The starting design is an antibody Fv that sits against a largely helical face of glutaredoxin from Campanilevirus, with its heavy chain (HC) at the target's C-terminal end and its light chain (LC) across the helices. Every structure and binding effect described here is predicted by computation, not measured.

Target sequence: MITIMSKEGCPYCERAIKISEIRGVNHLVLKLGSDFSREEMIAKAPKGHETFPLILDHKDQPIGGFKEYSEWLVNGGK

Starting design: VH: EVQLQQSGPELVKPGASVKMSCKASGYTLTNSHIHWVKQKPGQGLEWIGYIYPGDGSTKYNEKFKGKATLTSDKSSSTAYMELSSLTSEDSAVYYCARLKKPEYWGQGTLVTVSA VL: DIVMTQSPATLSVTPGDRVSLSCRASQSIVKQVHWYRQKSHESPRLLIKYASFLESGIPSRFSGSGSGSDFTLSINSVEPEDVGVYYCQNVLLFPLTFGSGTKLEIK

Modelled complex:
Amino acid sequence: MITIMSKEGCPYCERAIKISEIRGVNHLVLKLGSDFSREEMIAKAPKGHETFPLILDHKDQPIGGFKEYSEWLVNGGK
Amino acid sequence: EVQLQQSGPELVKPGASVKMSCKASGYTLTNSHIHWVKQKPGQGLEWIGYIYPGDGSTKYNEKFKGKATLTSDKSSSTAYMELSSLTSEDSAVYYCARLKKPEYWGQGTLVTVSA
Amino acid sequence: DIVMTQSPATLSVTPGDRVSLSCRASQSIVKQVHWYRQKSHESPRLLIKYASFLESGIPSRFSGSGSGSDFTLSINSVEPEDVGVYYCQNVLLFPLTFGSGTKLEIK
Repeated sequence: MITIMSKEGCPYCERAIKISEIRGVNHLVLKLGSDFSREEMIAKAPKGHETFPLILDHKDQPIGGFKEYSEWLVNGGK
Repeated sequence: EVQLQQSGPELVKPGASVKMSCKASGYTLTNSHIHWVKQKPGQGLEWIGYIYPGDGSTKYNEKFKGKATLTSDKSSSTAYMELSSLTSEDSAVYYCARLKKPEYWGQGTLVTVSA
Repeated sequence: DIVMTQSPATLSVTPGDRVSLSCRASQSIVKQVHWYRQKSHESPRLLIKYASFLESGIPSRFSGSGSGSDFTLSINSVEPEDVGVYYCQNVLLFPLTFGSGTKLEIK
């Protein structure tokens, strides 16, 4: 199950969720503030990634943001 | 500089098989998928499938199952595609590509099936 | 399979013209479309990722827009080097289907 670390009012977060639904990818959506802090997101992210969304694979390893996730989906989840 | 270098043109007879190569160079050996694309003369592009050289796993467009076989040799950073039971419908240019940033395409391999 | 429908099939223009190329998916692919240009006797070249992200090294006269099932590639001032066939590609659902292409010609 992949994890989408999201925030309110984030179009790329909404897109990441929507493409996960269409692809049938099991996913968990976490919200900034209620589920994690910005510091926690940055700590899990690749160096230099400070934007939303942050997507994690099933081993809680960073996939990246929306573009990286989109690429990951068309490359067999790797 | 990253390159995908494809093998040269093939002239083959109906019913035969052909195997072409796609060699990656100019980068550290990586676990990157190699995608294959067909283009018949004067026509559009068709996605064939991909291979992941790291573990040999593949995905095929259903249209090409039984026609195309994708393999790789990670020690030489080379991906291969074999086309079997060739017919005139298989006459095309075949591209390999990395659909990962940055994106790279090979120069294409022309296959001509002629009696 | 997602069918990608491109129009027009051929577009003849004068250098300096603003043009728009259409691509329609048979179902919503959100923004998961790539655009390529293929010049004669060359490999396809990626221009735009995920509907609107301009690929590095591509001139700013190229832009993309759209969401859902309707997408547009725009060139705000066509140059002679832009001659070629333009393809859209579904990058959401396998197989990763391409459109039939729009041929851009100079008058």

Numbering runs sequentially along each chain. Binder residues carry HC or LC, and residues without a prefix belong to the target. The HC loops meet E71, N75 and K78, while the LC loops cover helical residues from Y12 to R23 and from F66 to V74. Each step alters the template, the best design so far.

## Step 1: LC F94Y

Problem: LC F94, in CDR-L3, rests against R23 and V74. What does adding a hydroxyl do?

Solution: The modelled interaction gets much weaker, and the template stands. The variant cannot be placed reliably, so its contacts offer no explanation. The hydroxyl may be hard to accommodate here.

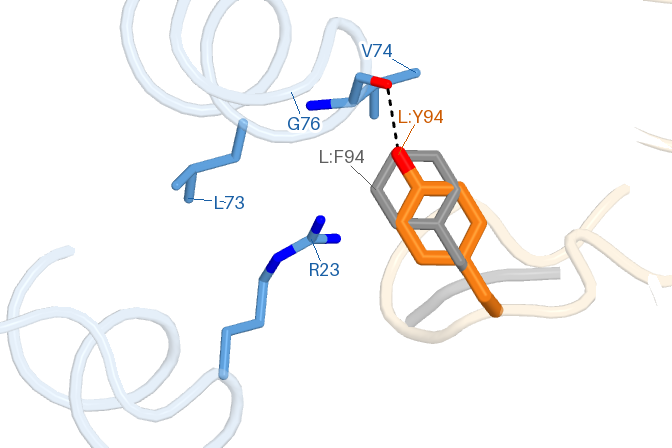
LC F94Y beside target R23, L73, V74 and G76, with the old side chain gray, the new one orange and the target's residues blue. Only one of the repeated predictions is pictured each time, with dashes for its possible hydrogen bonds; the text counts only contacts that most of the models share.

## Step 2: HC Y50F

Problem: HC Y50, in CDR-H2, only grazes V74, N75 and G76. What happens without its hydroxyl?

Solution: The modelled interaction gets stronger, and HC Y50F enters the template. The ring now lies against N75 and G76, perhaps because it can settle closer. LC F94 also reaches G76, while LC L92 stops packing against R23 and LC L96 leaves V74.

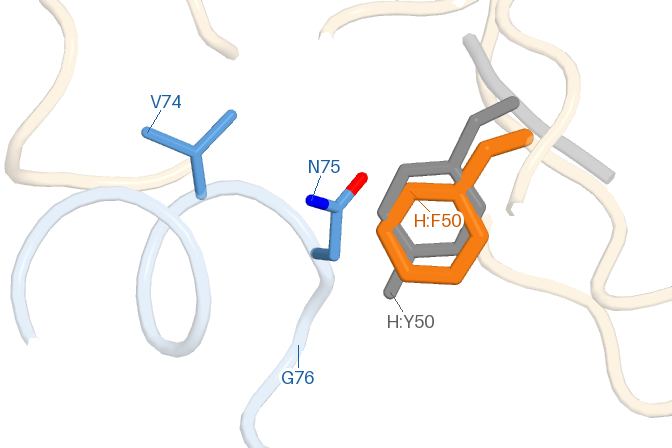
HC Y50F with target V74, N75 and G76.

## Step 3: HC S57I/LC F94I

Problem: HC S57, in CDR-H2, hydrogen-bonds to K78, and LC F94 touches R23, V74 and G76. How does isoleucine fare at both?

Solution: The pair makes the modelled interaction much weaker and is dropped. No dependable pose emerges. A branched side chain may be a poor replacement for the flat ring, but the effects cannot be separated.

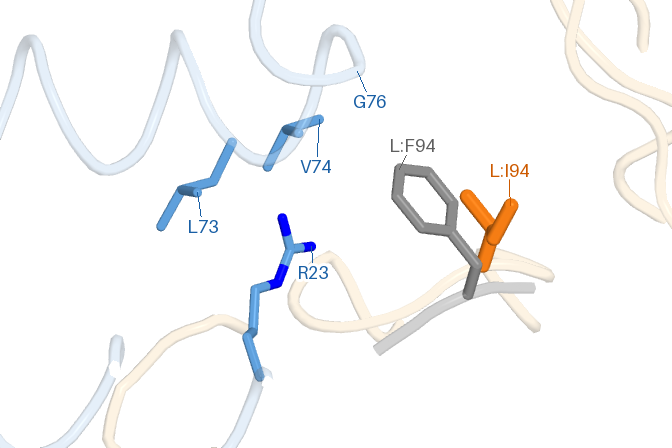
LC F94I with target R23, L73, V74 and G76.

## Step 4: LC S28P

Problem: LC S28, in CDR-L1, brushes I22. Does a rigid proline make a difference?

Solution: The modelled interaction is about the same, so serine stays. Proline also just brushes I22, suggesting a peripheral position. Elsewhere, LC Y50 gains packing against K67, and packing against R23 passes from LC F94 to LC L92.

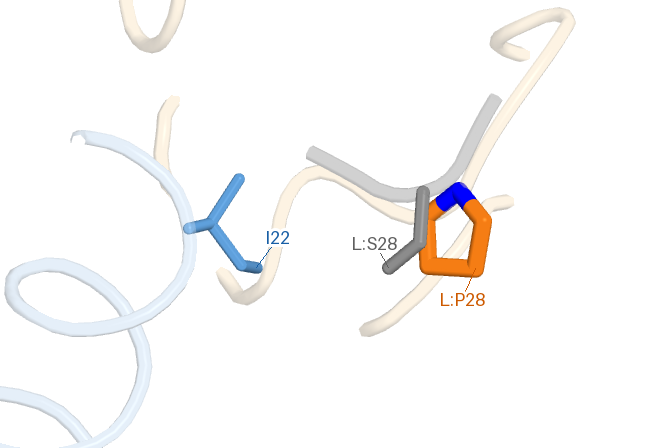
LC S28P with target I22.

## Step 5: HC S57G

Problem: HC S57 hydrogen-bonds to K78, the target's last residue. What follows from removing the serine side chain?

Solution: Little changes in the modelled interaction, and the template is kept. Glycine makes no lasting contact with the target. The lost bond is probably worth little because water can readily replace it.

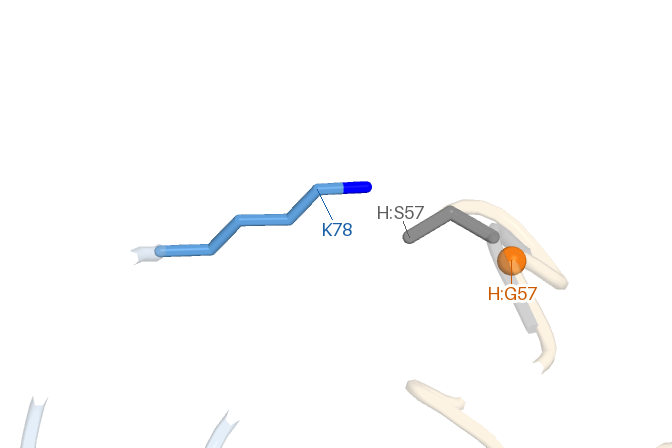
HC S57G with target K78.

## Step 6: HC H35F

Problem: HC H35, in CDR-H1, hydrogen-bonds to N75. How does a nonpolar ring compare?

Solution: The modelled interaction becomes much weaker, so histidine stays. There is no trustworthy pose to inspect. Phenylalanine is larger and cannot make the hydrogen bond, so it may crowd N75 or leave its amide without a partner.

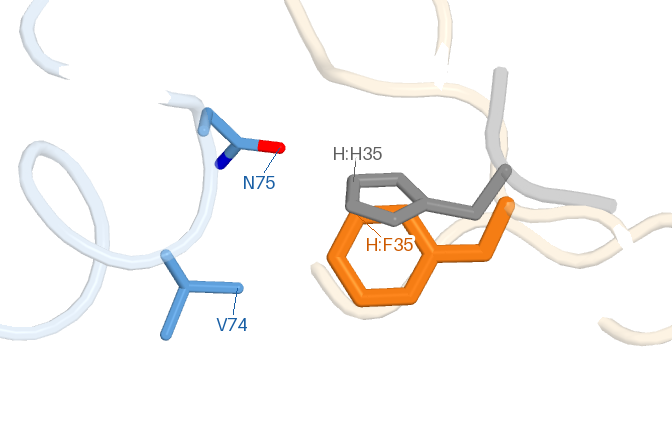
HC H35F laid onto the template's pose, with target V74 and N75.

## Step 7: LC K31Q/LC Y50W

Problem: LC K31, in CDR-L1, lies against R15, which is also positive. LC Y50, in CDR-L2, touches S70 and hydrogen-bonds to the E71 backbone. What do glutamine and tryptophan do here?

Solution: The modelled interaction gets much stronger, and both substitutions are carried forward. LC Q31 hydrogen-bonds to R15 and touches F66. LC W50 gives up the backbone bond but spreads over K67, S70, E71 and V74. Relief of charge repulsion and broader packing along the helix are both plausible causes, and neither is tested alone.

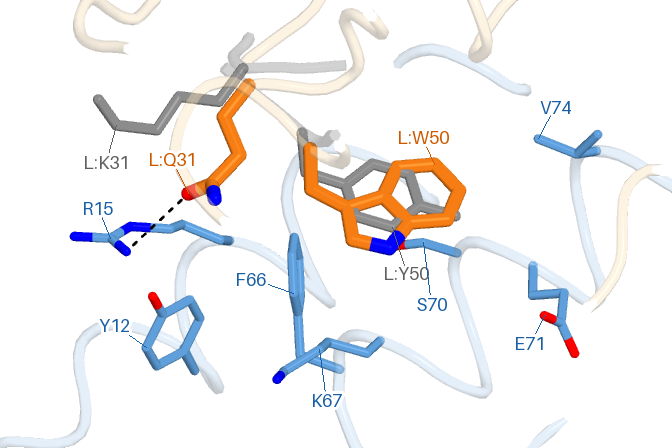
LC K31Q/LC Y50W with target Y12, R15, F66, K67, S70, E71 and V74.

## Step 8: LC V91P

Problem: LC V91, in CDR-L3, has only marginal contact with V74. What does proline do here?

Solution: A much weaker modelled interaction leaves the template as it is. With no reliable placement, the cause is uncertain. Proline restricts the backbone and removes its NH, which could distort the loop carrying LC L92 and LC F94.

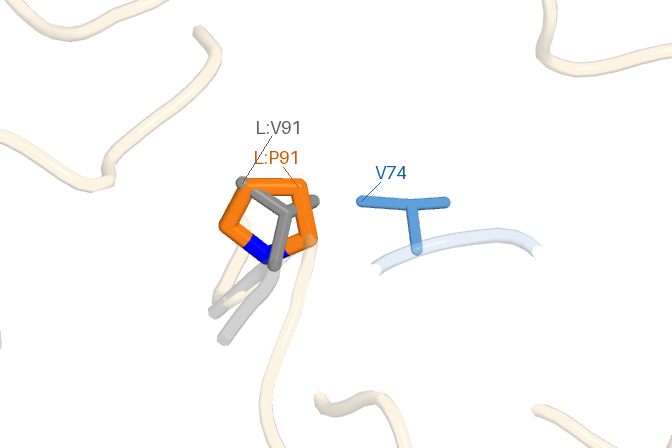
LC V91P laid onto the template's pose, with target V74.

## Step 9: HC D55N

Problem: HC D55, in CDR-H2, forms a salt bridge with K78. What if it becomes a neutral amide?

Solution: The modelled interaction holds roughly steady, and aspartate is retained. Asparagine has no persistent target contact, and HC H33 and HC S57 also let go of K78. A salt bridge to a presumably mobile chain end may contribute little.

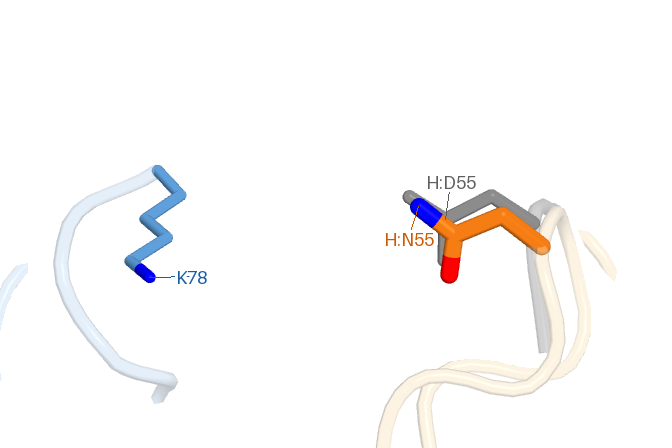
HC D55N with target K78.

## Step 10: LC L92V/LC F94Y

Problem: LC L92 lies against I19 and I22, with a backbone hydrogen bond to R23. LC F94 currently touches R23 and G76. How do valine and tyrosine fare together?

Solution: The modelled interaction gets weaker, and neither is kept. LC V92 retains the backbone bond and touches R23, but loses I19 and I22. LC Y94 touches R23 and hydrogen-bonds to the backbones of L73, V74 and G76. These bonds may not repay the lost hydrophobic packing or the cost of burying a hydroxyl.

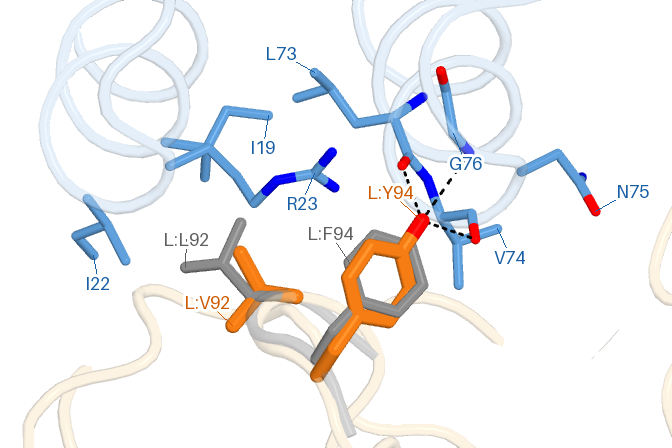
LC L92V/LC F94Y with target I19, I22, R23 and L73 through G76.

## Step 11: HC S57G

Problem: HC S57 still hydrogen-bonds to K78. How does glycine fare now that the template carries LC K31Q/LC Y50W?

Solution: Again the modelled interaction is essentially unchanged, and serine remains. Glycine loses the contact, supporting the inference that this bond is dispensable.

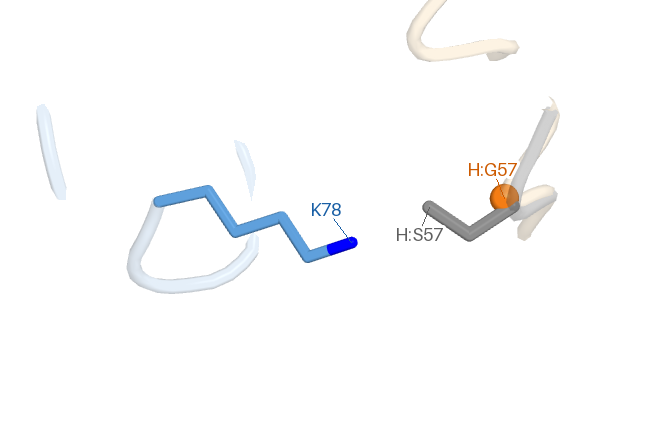
HC S57G beside target K78.

## Step 12: HC K101D/LC F53L

Problem: HC K101, in CDR-H3, hydrogen-bonds through its backbone to E71. LC F53, in CDR-L2, rests on Y12 and K67. What comes of reversing the charge and replacing the ring?

Solution: Together they make the modelled interaction weaker and are discarded. HC D101 keeps the backbone bond but puts a negative charge near E71, and LC L53 loses Y12. HC K100 leaves E71, LC Q31 shifts its packing from F66 to R15, and LC F94 gains V74. Repulsion, lost aromatic packing or both could be responsible.

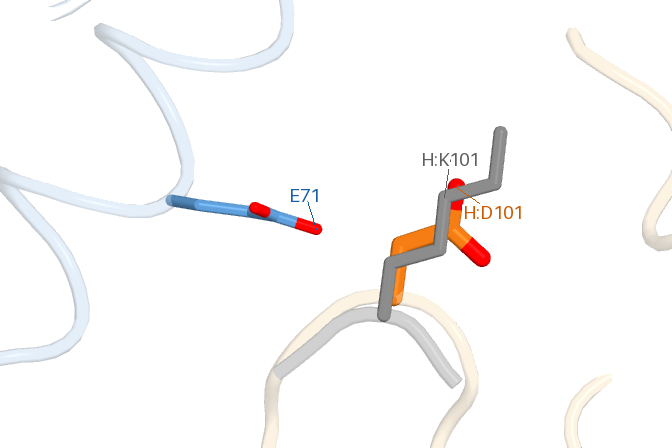
HC K101D with target E71.

## Step 13: LC L92E/LC F94V

Problem: LC L92 contacts I19, I22 and, through its backbone, R23. LC F94 touches R23 and G76. What do glutamate and valine bring?

Solution: The modelled interaction gets much weaker, so the template stands. The variant has no credible pose. A charge beside the target's isoleucines and the loss of the ring are both possible causes.

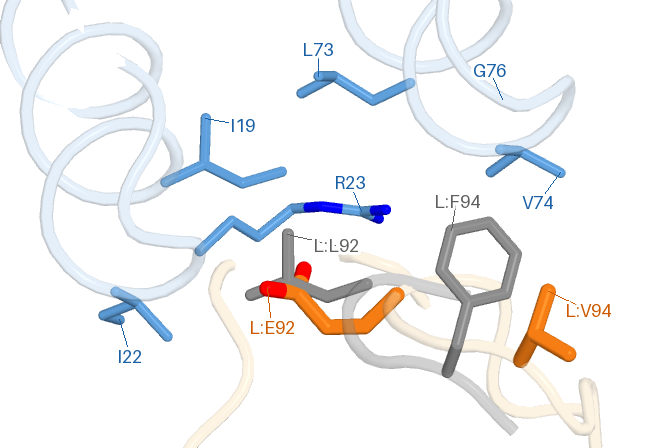
LC L92E/LC F94V with target I19, I22, R23, L73, V74 and G76.

## Step 14: HC D55Q

Problem: HC D55 pairs with the charge of K78. How does the longer, neutral glutamine compare?

Solution: The modelled interaction stays about level, and the substitution is not adopted. Glutamine finds no steady partner, and HC H33, HC Y52 and HC S57 all lose K78. That so much can go suggests K78 is not an anchor.

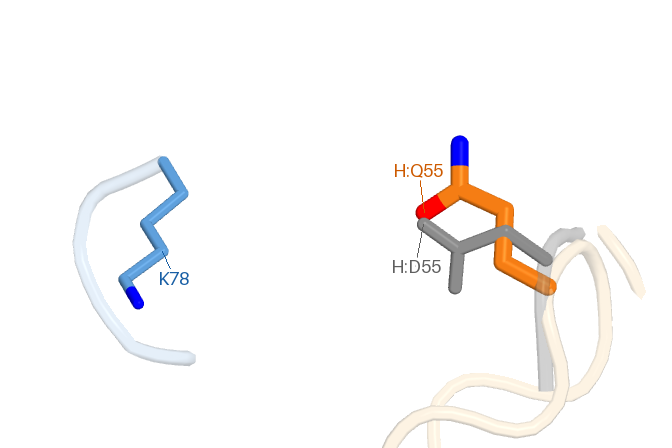
HC D55Q with target K78.

## Step 15: HC L99F

Problem: HC L99, in CDR-H3, sits against V74 and hydrogen-bonds through its backbone to N75. What does an aromatic side chain do?

Solution: The modelled interaction gets stronger, and HC L99F joins the template. Phenylalanine keeps the same contacts, and LC F94 regains V74. The larger ring may fill the space around this hydrophobic residue more completely.

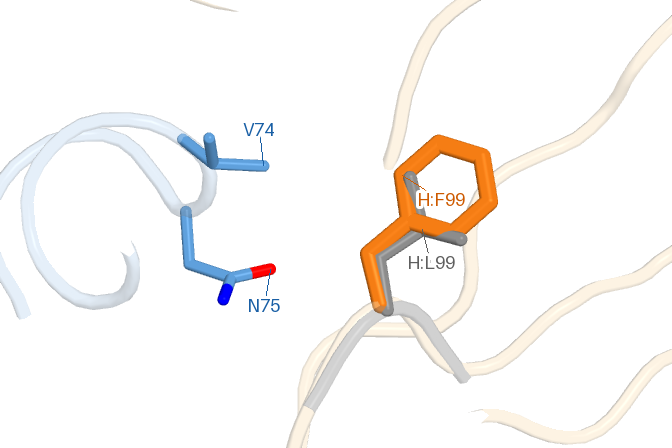
HC L99F with target V74 and N75.

## Step 16: LC Q31D/LC V91L

Problem: LC Q31 hydrogen-bonds to R15 and touches F66, while LC V91 skims V74. What happens with aspartate and leucine?

Solution: The result is a weaker modelled interaction, and both are left out. LC D31 forms a salt bridge with R15 and keeps F66. LC L91 meets V74 and makes a backbone hydrogen bond to R23. However, LC F94 loses R23 and G76. The bulkier leucine may displace that ring, though aspartate could also carry a cost.

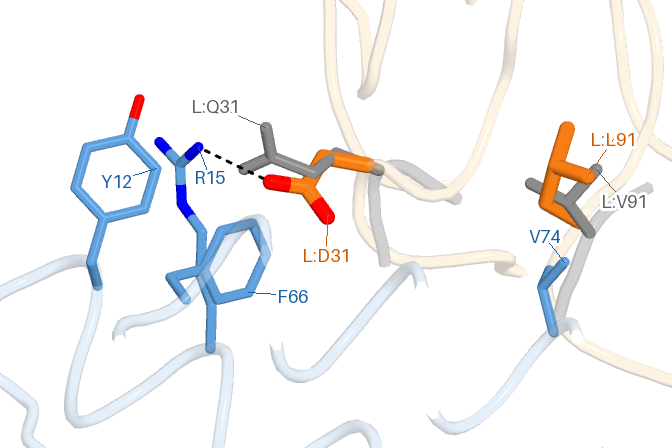
LC Q31D/LC V91L with target Y12, R15, F66 and V74.

## Step 17: LC Q27L

Problem: LC Q27, in CDR-L1, makes glancing contact with I22. What does a hydrophobic replacement do?

Solution: The modelled interaction hardly moves, so glutamine stays. Leucine makes no lasting target contact, and LC F94 loses V74. The position is probably too far out to add useful packing.

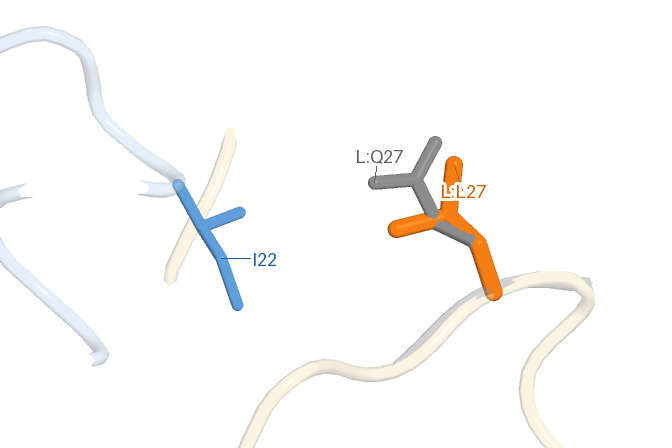
LC Q27L with target I22.

## Step 18: LC L93V

Problem: LC L93, in CDR-L3, leans on I22 and R23. What does shortening it do?

Solution: There is no clear change in the modelled interaction, and leucine is retained. Valine only just reaches those residues, while LC L92 gains packing against R23, which may compensate.

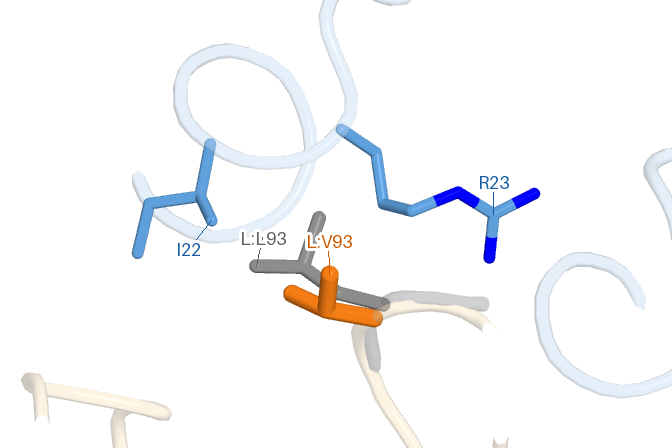
LC L93V with target I22 and R23.

## What this target wants

The best design carries HC Y50F/HC L99F/LC K31Q/LC Y50W. Its modelled interaction is much stronger than that of the starting design, and its interface is predicted with confidence.

Final design: VH: EVQLQQSGPELVKPGASVKMSCKASGYTLTNSHIHWVKQKPGQGLEWIGFIYPGDGSTKYNEKFKGKATLTSDKSSSTAYMELSSLTSEDSAVYYCARFKKPEYWGQGTLVTVSA VL: DIVMTQSPATLSVTPGDRVSLSCRASQSIVQQVHWYRQKSHESPRLLIKWASFLESGIPSRFSGSGSGSDFTLSINSVEPEDVGVYYCQNVLLFPLTFGSGTKLEIK

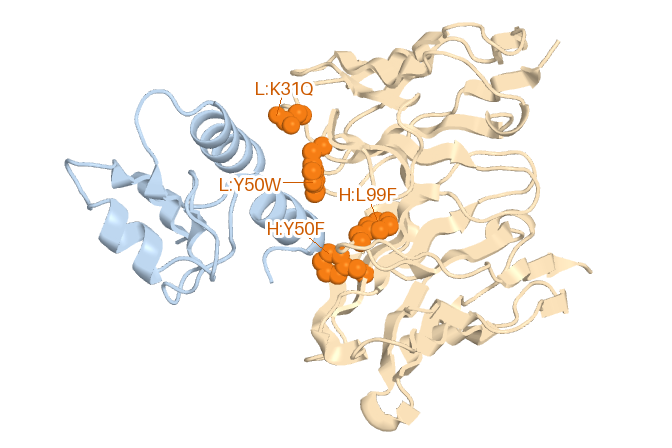
The whole final complex, with the target pale blue, the binder pale orange and the side chains that differ from the start as orange spheres.

The predictions favor aromatic packing along the target's last helix and the loop after it: tryptophan at LC 50 along K67 to V74, and phenylalanine at HC 99, HC 50 and LC 94 around V74 to G76. They also favor histidine at HC 35 as a polar partner for N75.

Toward the target's N-terminal end, they favor neutral glutamine at LC 31 facing R15, leucine at LC 92 over I19 and I22, and phenylalanine at LC 53 beside Y12. These preferences, like that for LC W50, rest on paired substitutions.

The predictions argue against phenylalanine at HC 35, proline at LC 91 and replacing LC F94, even with tyrosine. Acidic residues at HC 101, LC 31 and LC 92 are also suspect, although each is tried only alongside another change. The substitutions tried at LC 27, LC 28 and LC 93, and at HC 55 and HC 57 beside K78, make little difference. Overall, predicted binding appears to depend more on close packing around V74 and N75 than on salt bridges.